Design review of a nanobody against a bacterial DUF4399 domain-containing protein

The target was a DUF4399 domain-containing protein from bacteria.

Target sequence: MIIADPPLAGPLAEGRVFIQCHTEHLRLVPVFGEAALNVSPRIGHVHVTVDNAPWHFVDASGETIVAVGLPPGEHQIPVELADPTHRVVDQTLVRLRVPERPTITNAG

Starting nanobody, numbered sequentially rather than by an antibody scheme: QVQLVEYGGGSVQAGGYLRLSCVASGSTSSIERMGWYRQAPGKERELVASIYDVGYIYYADSVKGRFTISRDNAKNTVYLQMNSLKPEDTAVYYCAARLRNSYYYLYWGQGTQVTVSS

The predicted pose of the binder on its target:
Amino acid sequence: MIIADPPLAGPLAEGRVFIQCHTEHLRLVPVFGEAALNVSPRIGHVHVTVDNAPWHFVDASGETIVAVGLPPGEHQIPVELADPTHRVVDQTLVRLRVPERPTITNAG
Amino acid sequence: QVQLVEYGGGSVQAGGYLRLSCVASGSTSSIERMGWYRQAPGKERELVASIYDVGYIYYADSVKGRFTISRDNAKNTVYLQMNSLKPEDTAVYYCAARLRNSYYYLYWGQGTQVTVSS
């Protein structure tokens, strides 16, 4: 099972996306392949997709997911919990808005 | 607080089609996601397809191009159109729902058997 917290508000206001995920029933370990299905307790990793990109990032660290450089506007970040053969066993969706004003050019 | 009932399972020859439906009742306005999982004998349950209240749709790689998930919000019903069925699709198919405020918890249907013979 996987869930994600809402993105951290402080970094998001600056155009940086920090997503904390929590998993149950699979330990996040960077070990892949069919033989790894036999490891107990069960292991896996996370797939992270930005919007509708045709590829994903792999995260097996269990640390905060970080994305920078996203354009202003609405984004959807599907986060998938996968076994070592990349078969998805659970999924969650993070929705967020990157502010439209560049924080770097703020005269305030 | 949500009950799910699956319909439409059965036996079909390879290359055939089936349409599953899942009717939700109870606190249905809180449903964030509905989807289909399947479990073949001796294998772990896997996510086949899901649809979010915001319209995001997921398909497992093994079913992309063959299966289509859709939702009728007025009827609180989710459909899985299964085309070009293969023997490897043989499994018990479960409807599942996640509520916005339920953390990890999924509500599950009782399951419906799909059998695809060669």

All structures and binding outcomes described here were computed, and none was measured.

The first variant put glutamate in place of the binder's Arg33, phenylalanine in place of Tyr56 and leucine in place of Arg98. Relative to the starting design, which served as the template, these mutations greatly weakened the predicted association. Arg33 in CDR1 and Arg98 in CDR3 had both formed salt bridges with target Asp90, while Tyr56 in CDR2 had rested on target Pro78 and Leu93. The variant had no reliable pose. Removing two positive charges and placing an acid near Asp90 was plausibly costly, though no mutation could be singled out.

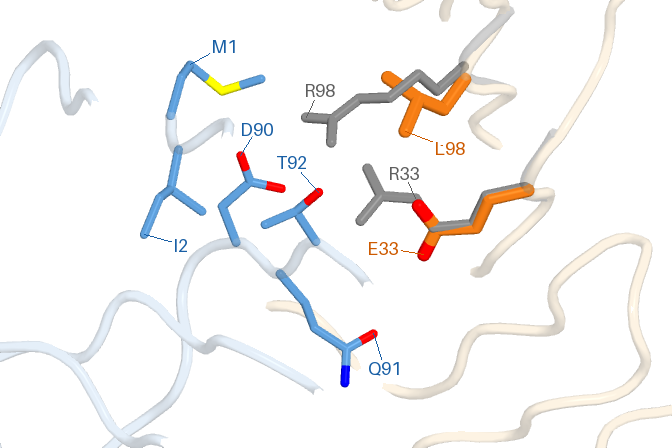
Leucine for Arg98 and glutamate for Arg33 are overlaid on the template's pose near target Asp90, Gln91 and Thr92, with old side chains gray, new ones orange and target residues blue. Each close-up shows one of several predicted models, with close polar atoms joined by dashes; the discussion ignores those that don't recur across predictions.

For predicted binding, histidine in place of the binder's Arg98 was harmful. The complex became too uncertain to assign contacts. Histidine is shorter than arginine and mostly uncharged at neutral pH, so it probably could not maintain the salt bridge to target Asp90.

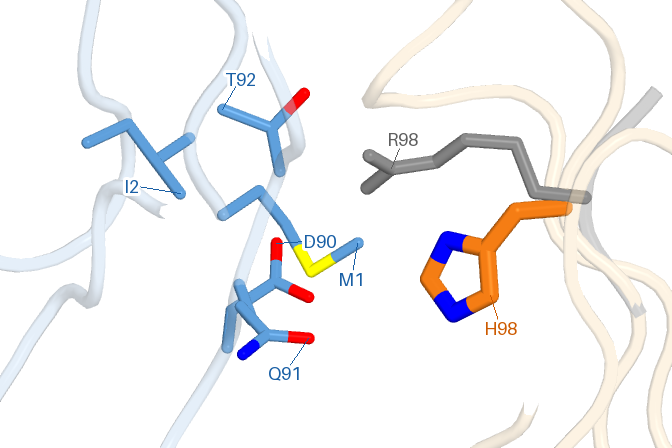
Histidine for Arg98 is overlaid on the template's pose near target Asp90 and Thr92.

Engineered into the template, glycine in place of Arg98 loosened modelled binding. No dependable pose emerged. Glycine offers target Asp90 no side chain and may also have made CDR3 more flexible.

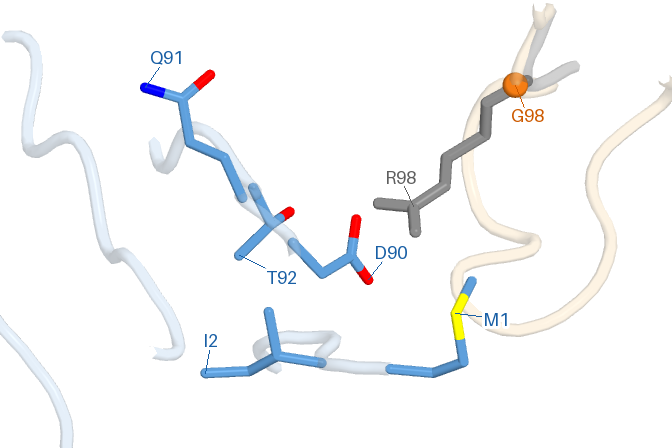
Glycine for Arg98 is overlaid on the template's pose near target Asp90 and Thr92.

The next variant combined leucine in place of the binder's Tyr52, threonine in place of Tyr56 and tryptophan in place of Tyr103. The prediction was sharply reduced binding. In CDR2, Tyr52 had hydrogen-bonded to target Gln91 and lain along that strand through Leu93, beside Tyr56. In CDR3, Tyr103 had touched target Ile3. The variant could not be placed with confidence, and the loss of both CDR2 rings was only one possible cause.

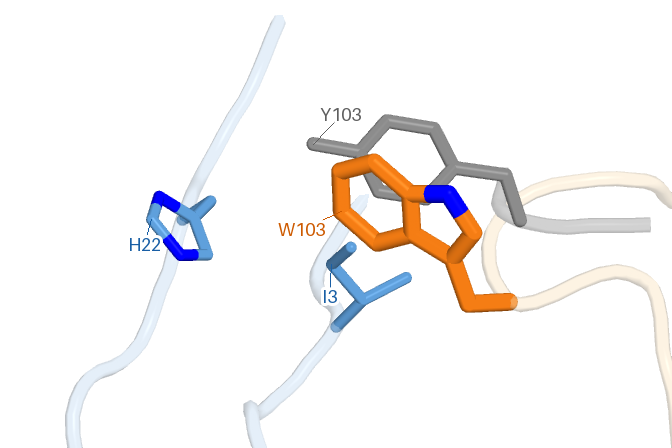
Tryptophan for Tyr103 is overlaid on the template's pose near target Ile3 and His22.

When introduced into the binder, lysine in place of Tyr105 improved predicted binding. Neither residue at this CDR3 position touched the target consistently. Elsewhere, binder Ser50 lost its hydrogen bond to target Gln91, and binder Tyr58 lost contact with target Glu80, so the contacts did not explain the gain. This variant became the template.

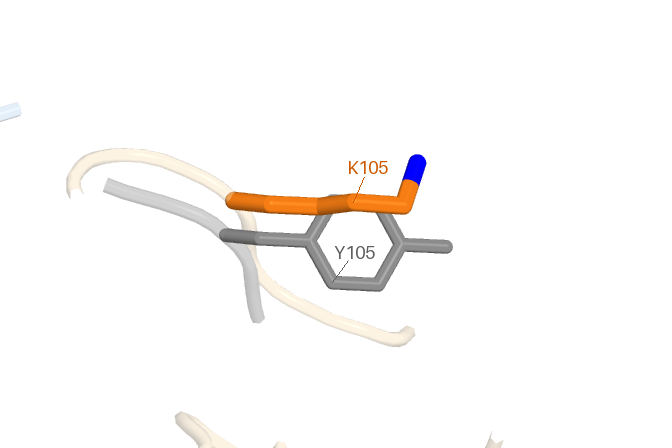
Lysine for Tyr105 is shown with no target residue close enough to draw.

Relative to the new template, leucine in place of Tyr52 greatly weakened the computed association. The tyrosine had hydrogen-bonded to both the side chain and backbone of target Gln91 while leaning on Leu93. No trustworthy pose remained. Leucine is hydrophobic but has neither a hydroxyl nor a flat ring, which suggested that hydrophobicity alone was insufficient here.

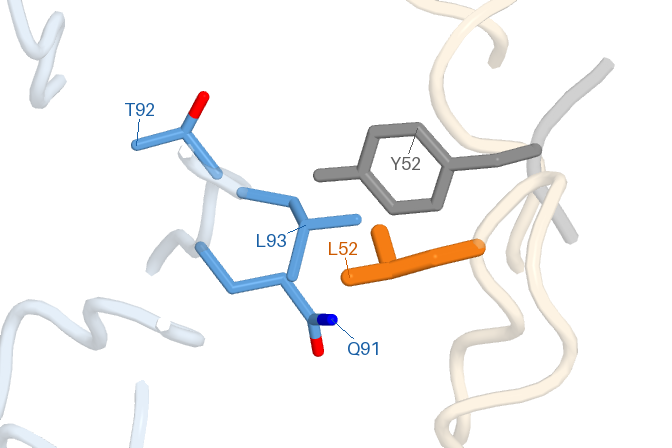
Leucine for Tyr52 is shown with target Gln91, Thr92 and Leu93.

For modelled binding, leucine in place of the binder's Arg33 was very harmful. Arginine had paired with target Asp90 and donated a hydrogen bond to the backbone of target Gln91. A leucine side chain can do neither, which probably explained why the variant found no convincing pose.

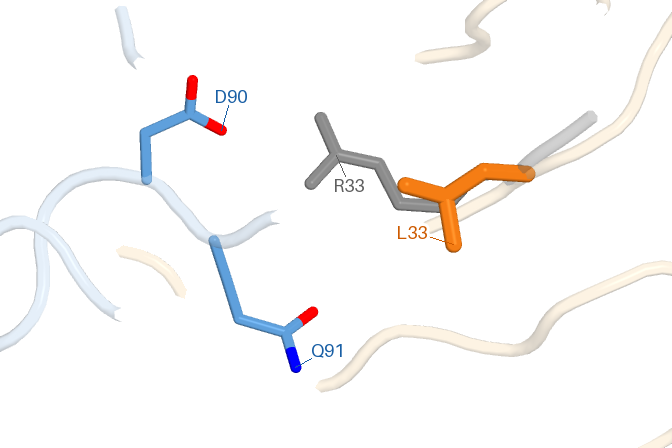
Leucine for Arg33 is overlaid on the template's pose near target Asp90 and Gln91.

Built into the template, arginine in place of Tyr56 loosened predicted binding. The ring had covered target Pro78 and Leu93. The arginine's contacts were uncertain, but a flexible, charged side chain seemed a poorer match for that nonpolar patch.

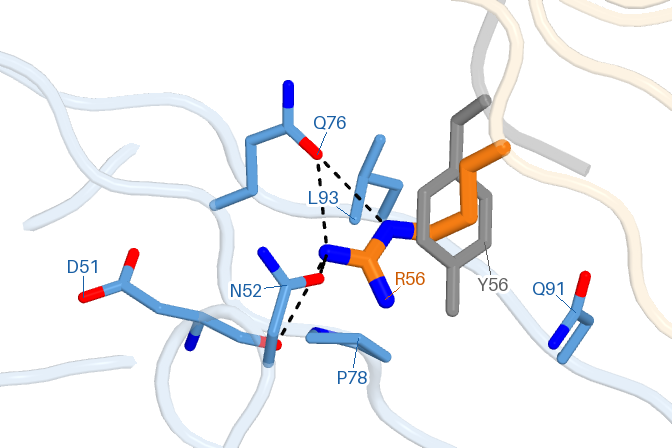
Arginine for Tyr56 is shown with target residues including Gln76, Pro78 and Leu93.

With glutamine in place of the binder's Tyr104, the prediction was essentially unchanged binding. This CDR3 tyrosine had touched target Met1, Ile3, His22 and Glu24, whereas glutamine kept only Ile3. Binder Leu47 also lost its backbone hydrogen bond to target Val88, and binder Tyr103 came away from Ile3. Those contacts appeared dispensable in this setting, but the template kept Tyr104.

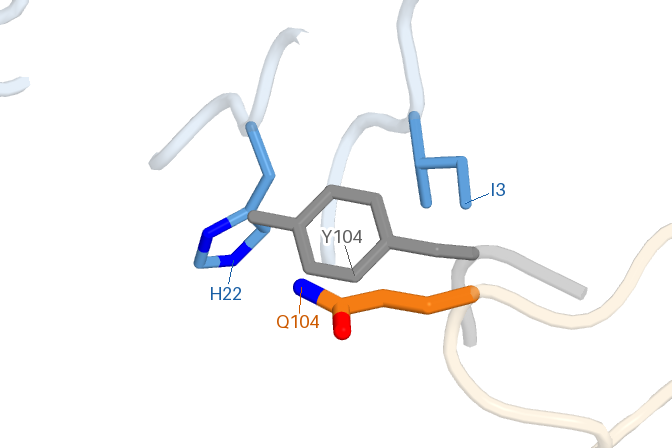
Glutamine for Tyr104 is shown near target Ile3 and His22, with the template overlaid on the new pose.

When introduced into the binder, valine in place of Tyr58 severely impaired predicted binding. This CDR2 ring had lain against target Val88 and Gln91. The variant's placement was unreliable, and the short, branched valine probably could not span the same surface.

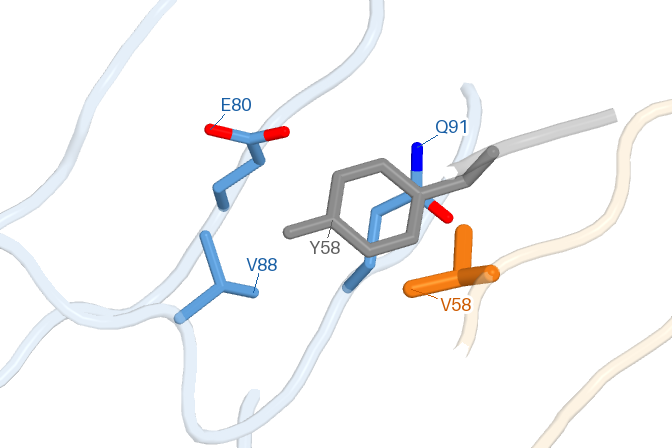
Valine for Tyr58 is shown with target Glu80, Val88 and Gln91.

Relative to the template, threonine in place of Arg33 greatly weakened the modelled association. Again no pose could be trusted. Threonine can form hydrogen bonds, but it presumably lacked the reach and charge with which arginine had engaged target Asp90 and the Gln91 backbone.

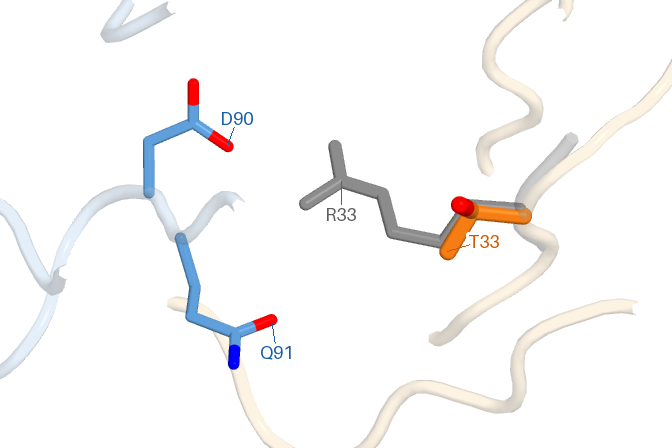
Threonine for Arg33 is overlaid on the template's pose near target Asp90 and Gln91.

Another variant carried isoleucine in place of the binder's Val54, serine in place of Asn101 and asparagine in place of Leu106. For predicted binding, the combination was beneficial. Ile54 in CDR2 rested on target Arg95, as valine had. In CDR3, position 101 made no lasting contact before or after, and position 106 gave up its contact with target Met1.

Elsewhere, binder Glu32 gained a salt bridge to target Arg95, binder Tyr37 settled against target Asp90, and the backbone hydrogen bond of binder Leu47 moved from target Val88 to Val89. Binder Glu46 stopped packing against target Arg87, and binder Tyr52 lost a hydrogen bond to target Gln91. This rearrangement may have underlain the gain, which could not be assigned to one mutation. All three entered the template.

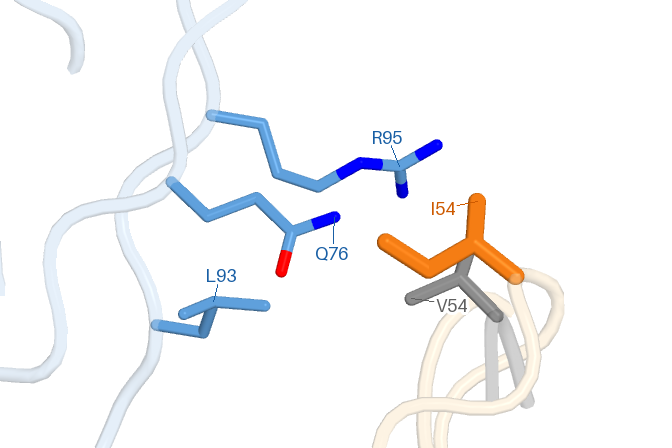
Isoleucine for Val54 is shown with target Gln76, Leu93 and Arg95.

Engineered into that template, glutamate in place of Ser102 tightened predicted binding. Neither residue held a contact with the target, but the neighboring binder Tyr103 gained one with target Ala4. An indirect effect on the CDR3 conformation was therefore possible. Glu102 was carried forward.

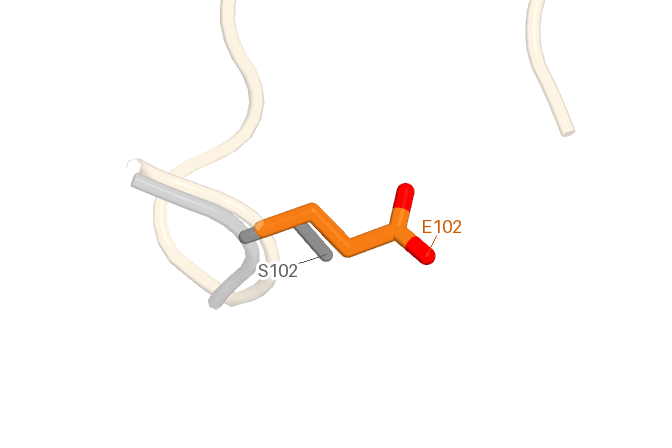
Glutamate for Ser102 is shown with no target residue close enough to draw.

Leucine in place of Tyr52 was then tried in the updated template. The prediction was much reduced binding. By now the tyrosine lay against target Leu93 and hydrogen-bonded to its backbone, and leucine again left the pose unresolved. The ring and hydroxyl together apparently still mattered, although the hydrogen-bond partner had changed.

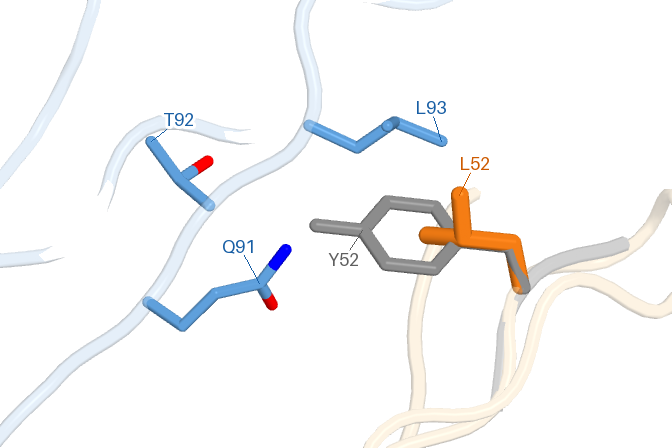
Leucine for Tyr52 is overlaid on the template's pose near target Gln91, Thr92 and Leu93.

When introduced together into the binder, lysine in place of Arg33, serine in place of Glu102 and tyrosine in place of Lys105 severely impaired computed binding. Lys33 kept the hydrogen bond to the target's Gln91 backbone and formed a salt bridge to Asp90, which Arg33 no longer made in this template. Positions 102 and 105 still had no stable contacts. The backbone bond of binder Leu47 returned from target Val89 to Val88, binder Glu46 packed against target Arg87 again, and binder Tyr103 left target Pro6. Because two of the mutations reversed earlier gains, the loss could not be blamed on lysine alone.

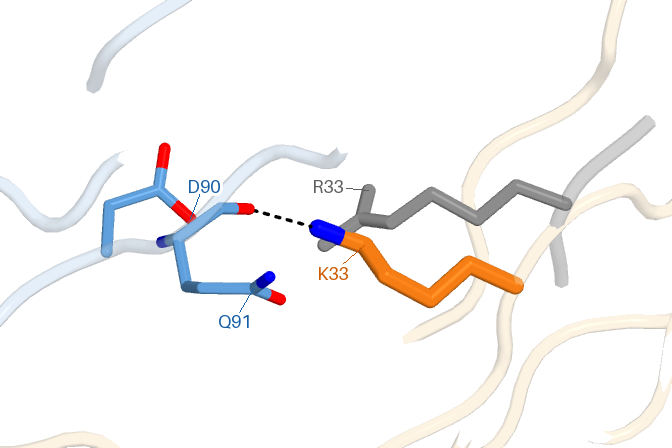
Lysine for Arg33 is shown with target Asp90 and Gln91.

Relative to the template, asparagine in place of Arg98 weakened the predicted association. At this stage arginine hydrogen-bonded to target Thr92, while asparagine made no persistent contact. Binder Arg33 also lost its bond to the target's Gln91 backbone, and binder Tyr103 lost target Ala4. As with histidine and glycine, the replacement probably lacked arginine's reach.

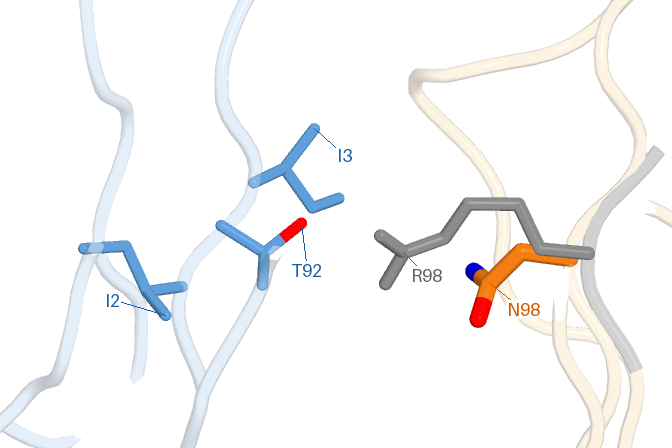
Asparagine for Arg98 is shown with target Ile2, Ile3 and Thr92.

The best design overall carried isoleucine in place of Val54, serine in place of Asn101, glutamate in place of Ser102, lysine in place of Tyr105 and asparagine in place of Leu106. Its predicted binding was far better than that of the starting design, and its interface was modelled with moderate confidence.

Final sequence: QVQLVEYGGGSVQAGGYLRLSCVASGSTSSIERMGWYRQAPGKERELVASIYDIGYIYYADSVKGRFTISRDNAKNTVYLQMNSLKPEDTAVYYCAARLRSEYYKNYWGQGTQVTVSS

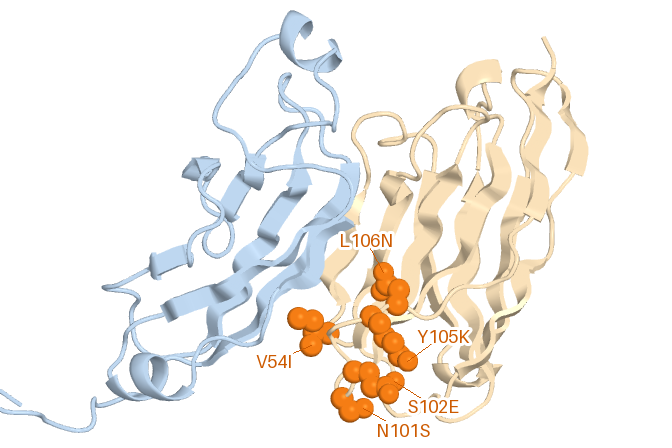
The final complex is shown with the target pale blue, the binder pale orange and the side chains that differ from the start as orange spheres.

The predictions favored a binder that followed the target strand from Val89 to Arg95. They preferred arginine at binder positions 33 and 98, probably for its long reach to the polar stretch from target Asp90 to Thr92. They also preferred tyrosine at binder positions 52, 56 and 58, covering target Pro78, Gln91 and Leu93. In the best model, binder Glu32, Asp53 and Ile54 met target Arg95, framework residues Tyr37 and Leu47 hydrogen-bonded to target Asp90 and Val89, and binder Tyr103 lay along target Ile3 to Pro6, although none of these positions was tested alone.

In the binder's CDR3, the predictions favored Glu102 and Lys105 despite their lack of steady contacts, and tolerated glutamine at 104. They argued against shorter, uncharged side chains at binder positions 33 and 98, aliphatic replacements at 52 and 58, and arginine at 56.